# Fitting a nanobody to the helices and loops of an EthD domain

A surface that mixes charged, polar and greasy groups poses an awkward chemical problem: a binder must cover the greasy parts while replacing the hydrogen bonds that the polar parts lose with water. Here that surface belonged to an EthD domain-containing protein from an Actinomycetes bacterium, and the binder was a nanobody. All structures and binding outcomes below came from computation, and none was measured.

Target sequence: MTVKVHIWLRRKEGISPEDFREYWVNTHAPISRDGYEHLKGYDIHLVTKVPRDAEAPYDGLAVLTWEDRDGFGADMQSEVAKQGTDDLANFTSASGLLFVEEIPVK

Starting nanobody: EVQLQASGGGLVQAGGSLRLSCAASRSIAGAYVMGWYRQAPGKQRELVASIFKGGSTYYPDSVKGRFAISRDNAENTVYLQMNSLKPEDTAVYYCNTQDSGGRQFWGQGTQVTVSS

Residues are numbered sequentially along each chain, without an antibody numbering scheme. In the starting model, the nanobody's CDR1 lay against target residues E22, Y23 and N26, CDR2 covered the stretch from K12 to D19 along with Y23 and F91, and CDR3 reached Y23. Each round made one substitution in the nanobody and was compared with the best design so far.

## CDR3 and CDR1 around the target's Y23

Round 1 tried Q98->A in CDR3, and predicted affinity was essentially unchanged. Glutamine had hydrogen-bonded to the target's Y23, whereas alanine only grazed T27, which suggests that the bond was worth little. Q98 stayed.

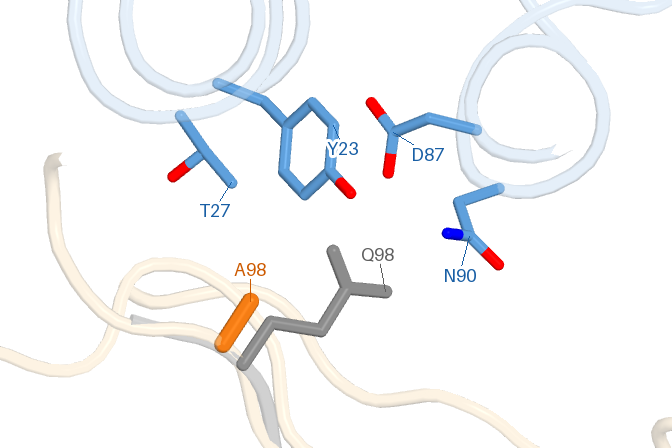
Q98->A near target Y23, T27, D87 and N90, with the old side chain in gray, the new one in orange and target residues in blue. The close-ups each come from a single predicted structure, whose polar contacts are dashed; a bond that most other predictions lack is treated as absent in the text.

With Q98->I in round 2, predicted affinity rose. Isoleucine made light contact with the target's Y23, T27 and N90, and the nanobody's G101 gained a backbone-to-backbone hydrogen bond with target N26. A branched hydrocarbon may have filled this spot or settled the loop better than either glutamine or alanine. I98 was carried forward.

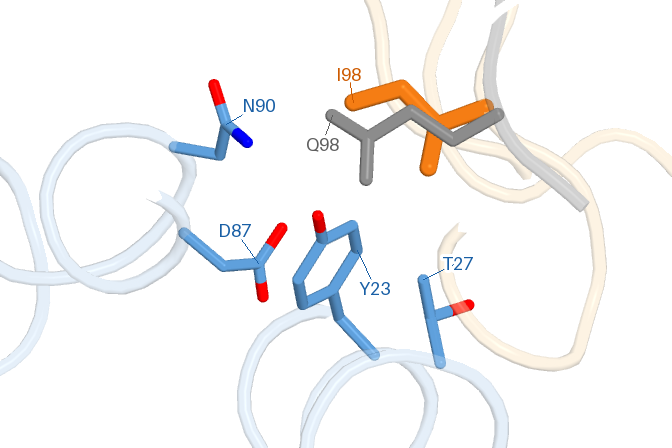
Q98->I beside target Y23, T27, D87 and N90.

Round 3 introduced V33->R in CDR1, and predicted affinity increased. Valine had rested against the target's Y23. Arginine kept that contact, extended to N90 and hydrogen-bonded to its backbone, a plausible benefit of a long side chain tipped with hydrogen-bond donors. The nanobody's G55 also gained a backbone hydrogen bond to target D19. R33 joined the best design so far.

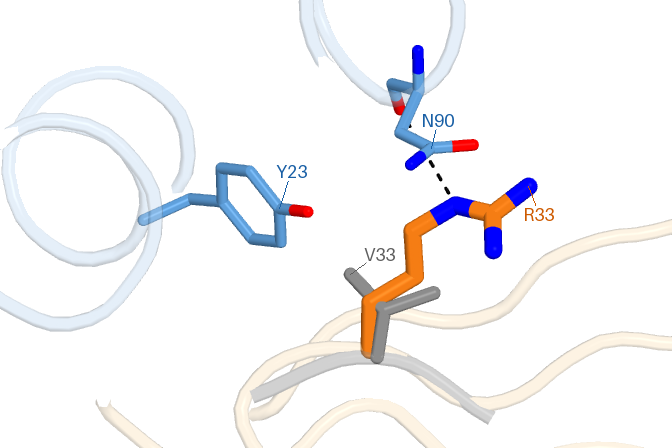
V33->R with target Y23 and N90.

## CDR2 and its neighbors along the target's helix

In round 4, S56->K in CDR2 made predicted affinity fall sharply. Serine had nestled against the target's I15 and D19, hydrogen-bonding to both S16 and D19 through side-chain and backbone atoms. The lysine variant could not be placed reliably on the target. Although a positive charge near D19 looks attractive, the long chain probably did not fit, and S56 stayed.

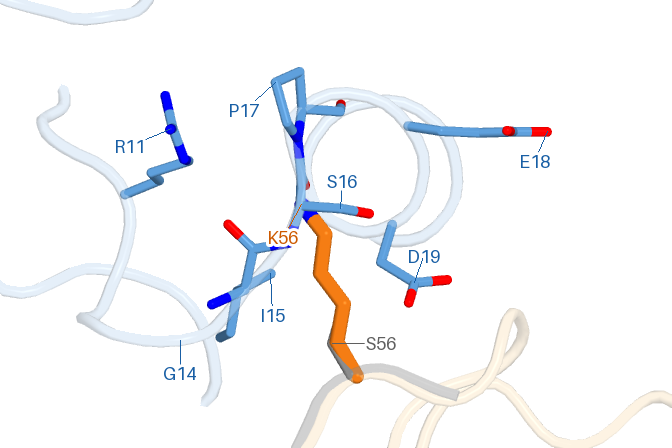
S56->K laid onto the earlier pose, with target residues including I15, S16 and D19.

Y32->L, in CDR1, was predicted to be deleterious in round 5. Tyrosine had lain against the target's E22 and N26 and hydrogen-bonded to N26. Leucine lost the bond but touched both residues plus T27, and a salt bridge appeared between nanobody K53 and target E22. These gains did not compensate, perhaps because a broad ring suited this helix surface better. Y32 was retained.

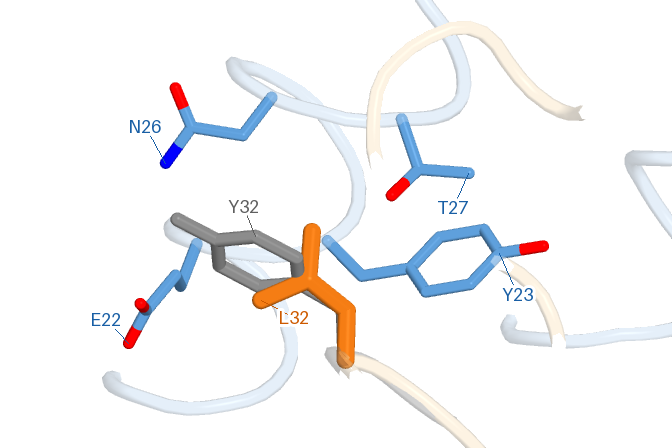
Y32->L against target E22, Y23, N26 and T27.

Round 6 tested S56->L, and predicted affinity dropped steeply, leaving no dependable model of the complex. Leucine might seem a natural partner for the target's I15, but it adds bulk and has no hydroxyl to offer S16 or D19. It was discarded.

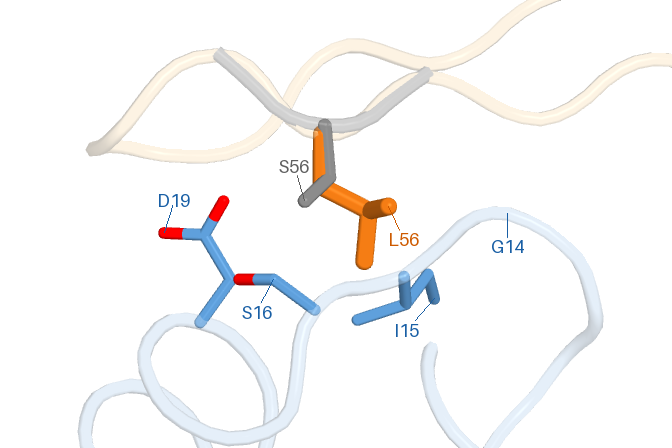
S56->L superimposed on the earlier pose, near target G14, I15, S16 and D19.

G55->N in round 7 was predicted to be neutral. Glycine's backbone hydrogen bond to target D19 gave way to a glancing contact, and the nanobody's Y32 lost its bond to target N26. Neither bond therefore seemed essential, though G55 was kept.

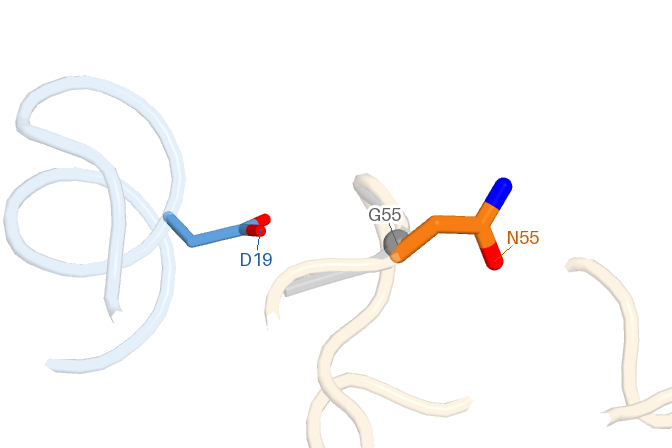
G55->N next to target D19.

Predicted affinity decreased greatly with S56->I in round 8, and the binding pose became uncertain. Isoleucine branches close to the backbone, so it may have crowded the target's I15 and D19 while giving up serine's side-chain hydrogen bonds. Serine remained.

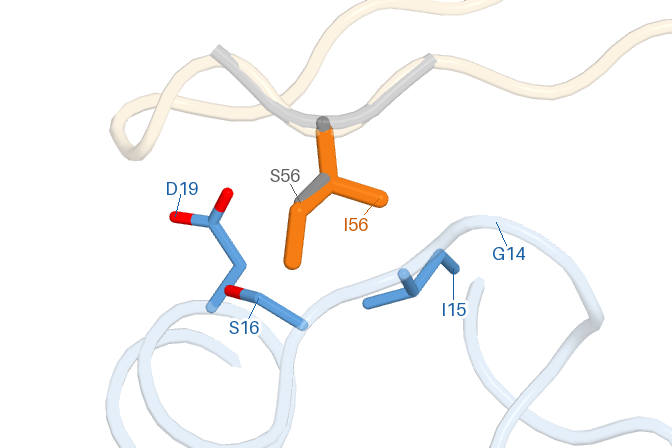
S56->I laid onto the earlier pose beside target G14, I15, S16 and D19.

## The CDR3 and CDR2 sides of the interface

Round 9 made S100->N in CDR3, and predicted affinity held level. Both side chains merely brushed the target's N26 and T27, as fits a position at the rim. The nanobody's Y32 gained contact with target Y23, to no evident benefit, and the substitution was not adopted.

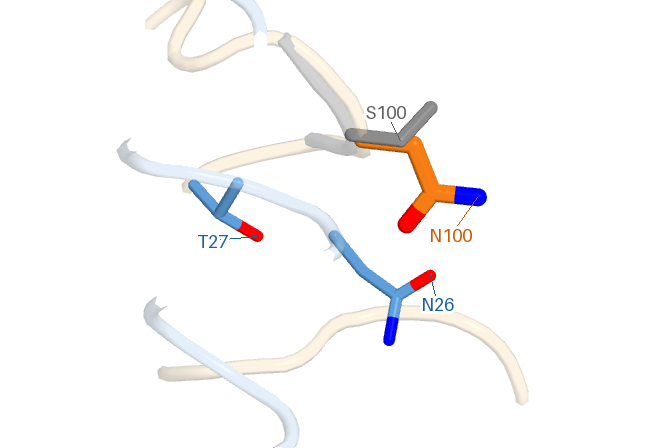
S100->N near target N26 and T27.

S56->F in round 10 was predicted to be strongly deleterious, and no trustworthy complex emerged. A rigid aromatic ring probably could not enter the space that serine had occupied beside the target's I15, S16 and D19. It was dropped.

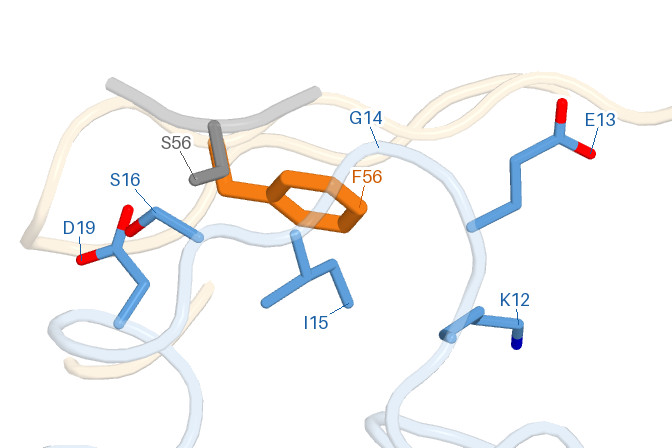
S56->F overlaid on the earlier pose, with target K12 through S16 and D19.

In round 11, D99->Y in CDR3 raised predicted affinity. Aspartate and tyrosine each only skimmed the target's T27, so direct contacts did not explain the gain. Elsewhere, nanobody I98 settled more firmly against target Y23, nanobody R33 came close to the like-charged target K12, and nanobody Y32 lost its hydrogen bond to target N26. Removing a negative charge or reshaping the loop may have helped. Y99 was carried forward.

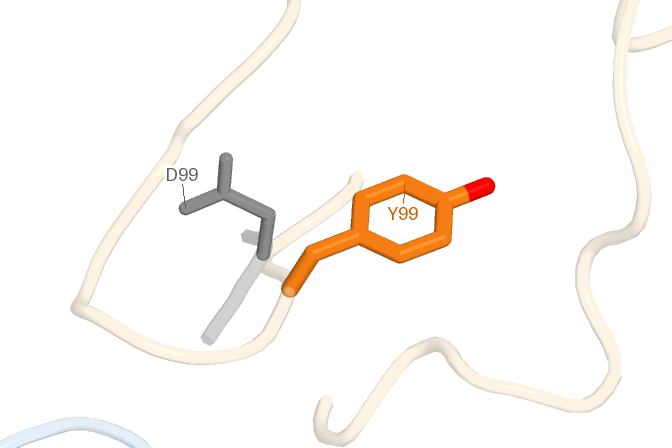
D99->Y, with no target residue close enough to be drawn.

Round 12 tried F52->S in CDR2, and predicted affinity fell a long way. Phenylalanine had bridged the target's I15, D19, Y23 and F91, while the serine variant had no well-defined position on the target. A small polar group presumably left this largely hydrophobic patch unfilled. F52 stayed.

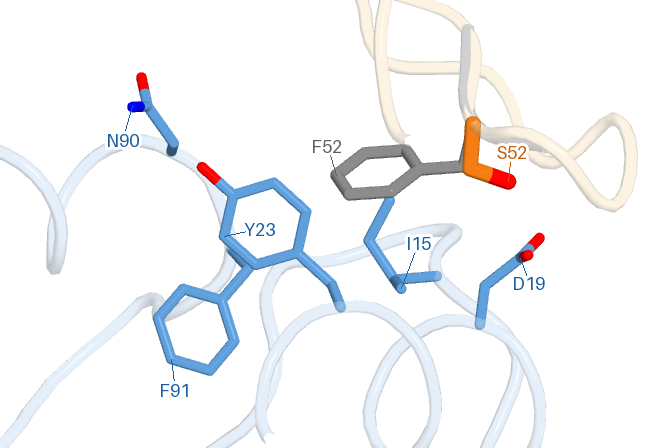
F52->S laid onto the earlier pose, facing target I15, D19, Y23, N90 and F91.

T57->K, also in CDR2, left predicted affinity about the same in round 13. Threonine had lightly touched the target's E13 and G14, and lysine added only a faint contact with I15, forming no salt bridge to E13. T57 was kept.

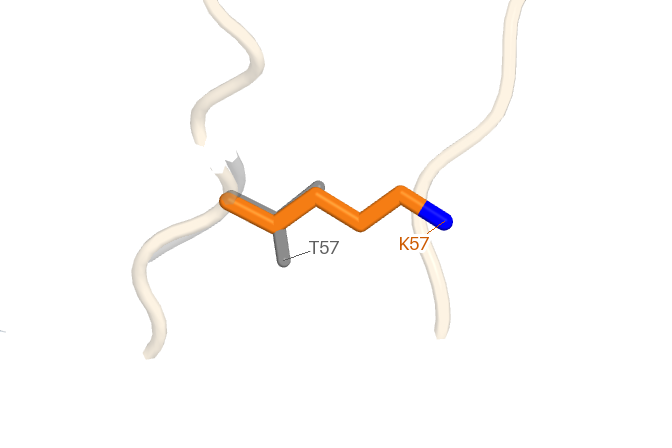
T57->K, with no target residue near enough to be shown.

With S56->Q in round 14, predicted affinity decreased sharply and the complex could not be modelled with confidence. Glutamine can form hydrogen bonds, so polarity alone did not replace serine beside the target's S16 and D19. Excess size was the likeliest common fault at this position, and serine stayed.

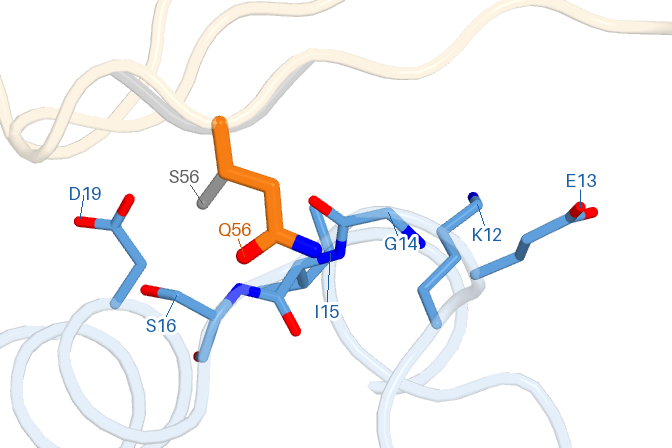
S56->Q superimposed on the earlier pose, with target K12 through S16 and D19.

## CDR1 and CDR2 near the target's Y23 and N90

R33->D in round 15 was predicted to be deleterious. Aspartate kept contact with the target's Y23 and removed the positive charge near K12, but like valine it fell short of N90. Arginine's reach and its hydrogen bond to the N90 backbone apparently outweighed any repulsion, and it was retained.

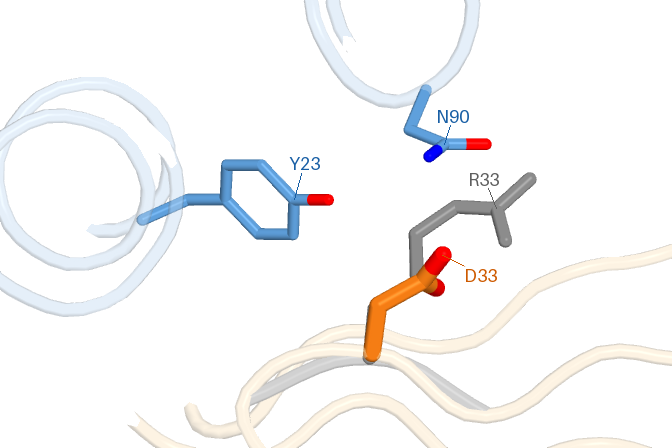
R33->D with target Y23 and N90.

Round 16 tested F52->A, and predicted affinity fell steeply, with no reliable pose. Alanine is nonpolar, but its methyl group could hardly span the target's I15, Y23 and F91. Together with the serine result, this pointed to the lost ring as the cause. F52 remained.

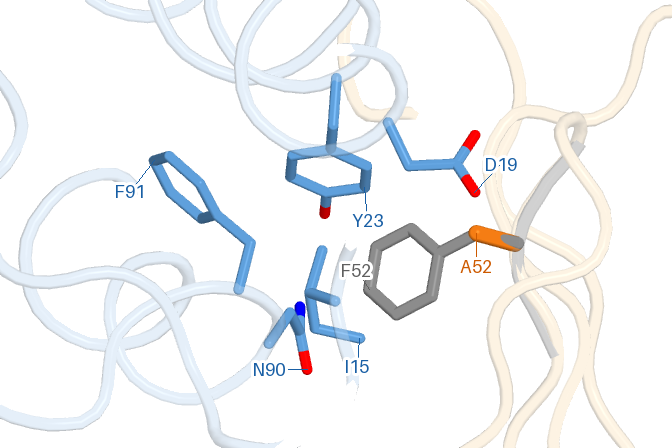
F52->A laid onto the earlier pose, facing target I15, D19, Y23, N90 and F91.

## What this surface asks of a binder

The best design overall carried V33->R/Q98->I/D99->Y. Its predicted affinity was far above that of the start, and its interface was modelled with confidence.

Final nanobody: EVQLQASGGGLVQAGGSLRLSCAASRSIAGAYRMGWYRQAPGKQRELVASIFKGGSTYYPDSVKGRFAISRDNAENTVYLQMNSLKPEDTAVYYCNTIYSGGRQFWGQGTQVTVSS

In that model, nanobody G101 and G102 made backbone-to-backbone hydrogen bonds with target N26 and T27. On the other side, nanobody Y58 lay against target K12 and E13, and framework K64 formed a salt bridge with E13. None of those four nanobody positions was varied.

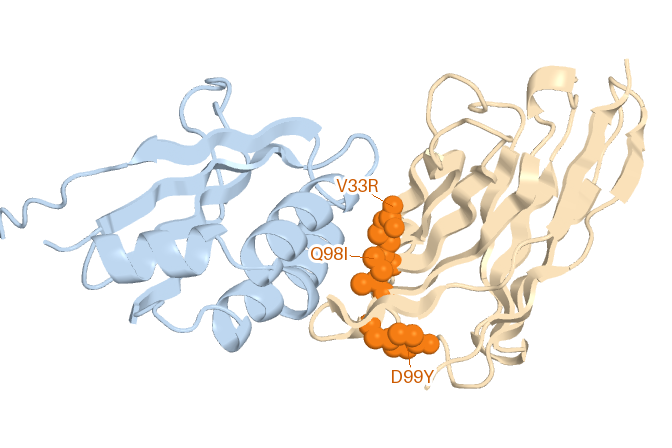
The whole final complex, with the target in pale blue, the nanobody in pale orange and the side chains that differ from the start as orange spheres.

The predictions favor two anchors in CDR2: a large hydrophobic ring at 52, over the target's I15, Y23 and F91, and a small serine at 56, hydrogen-bonded to target S16 and D19. Around these, they favor a long donor such as arginine at 33 to reach the target's N90 backbone, isoleucine at 98 against target Y23 and N90, and tyrosine at 32 along target E22 and N26. Tyrosine is also preferred to aspartate at 99, for unclear reasons, while nanobody positions 55, 57 and 100 each tolerated the one substitution tried.

The predictions argue against leucine at 32 and aspartate at 33, and most strongly against shrinking 52 or enlarging 56, whether with a charged, polar or hydrophobic side chain.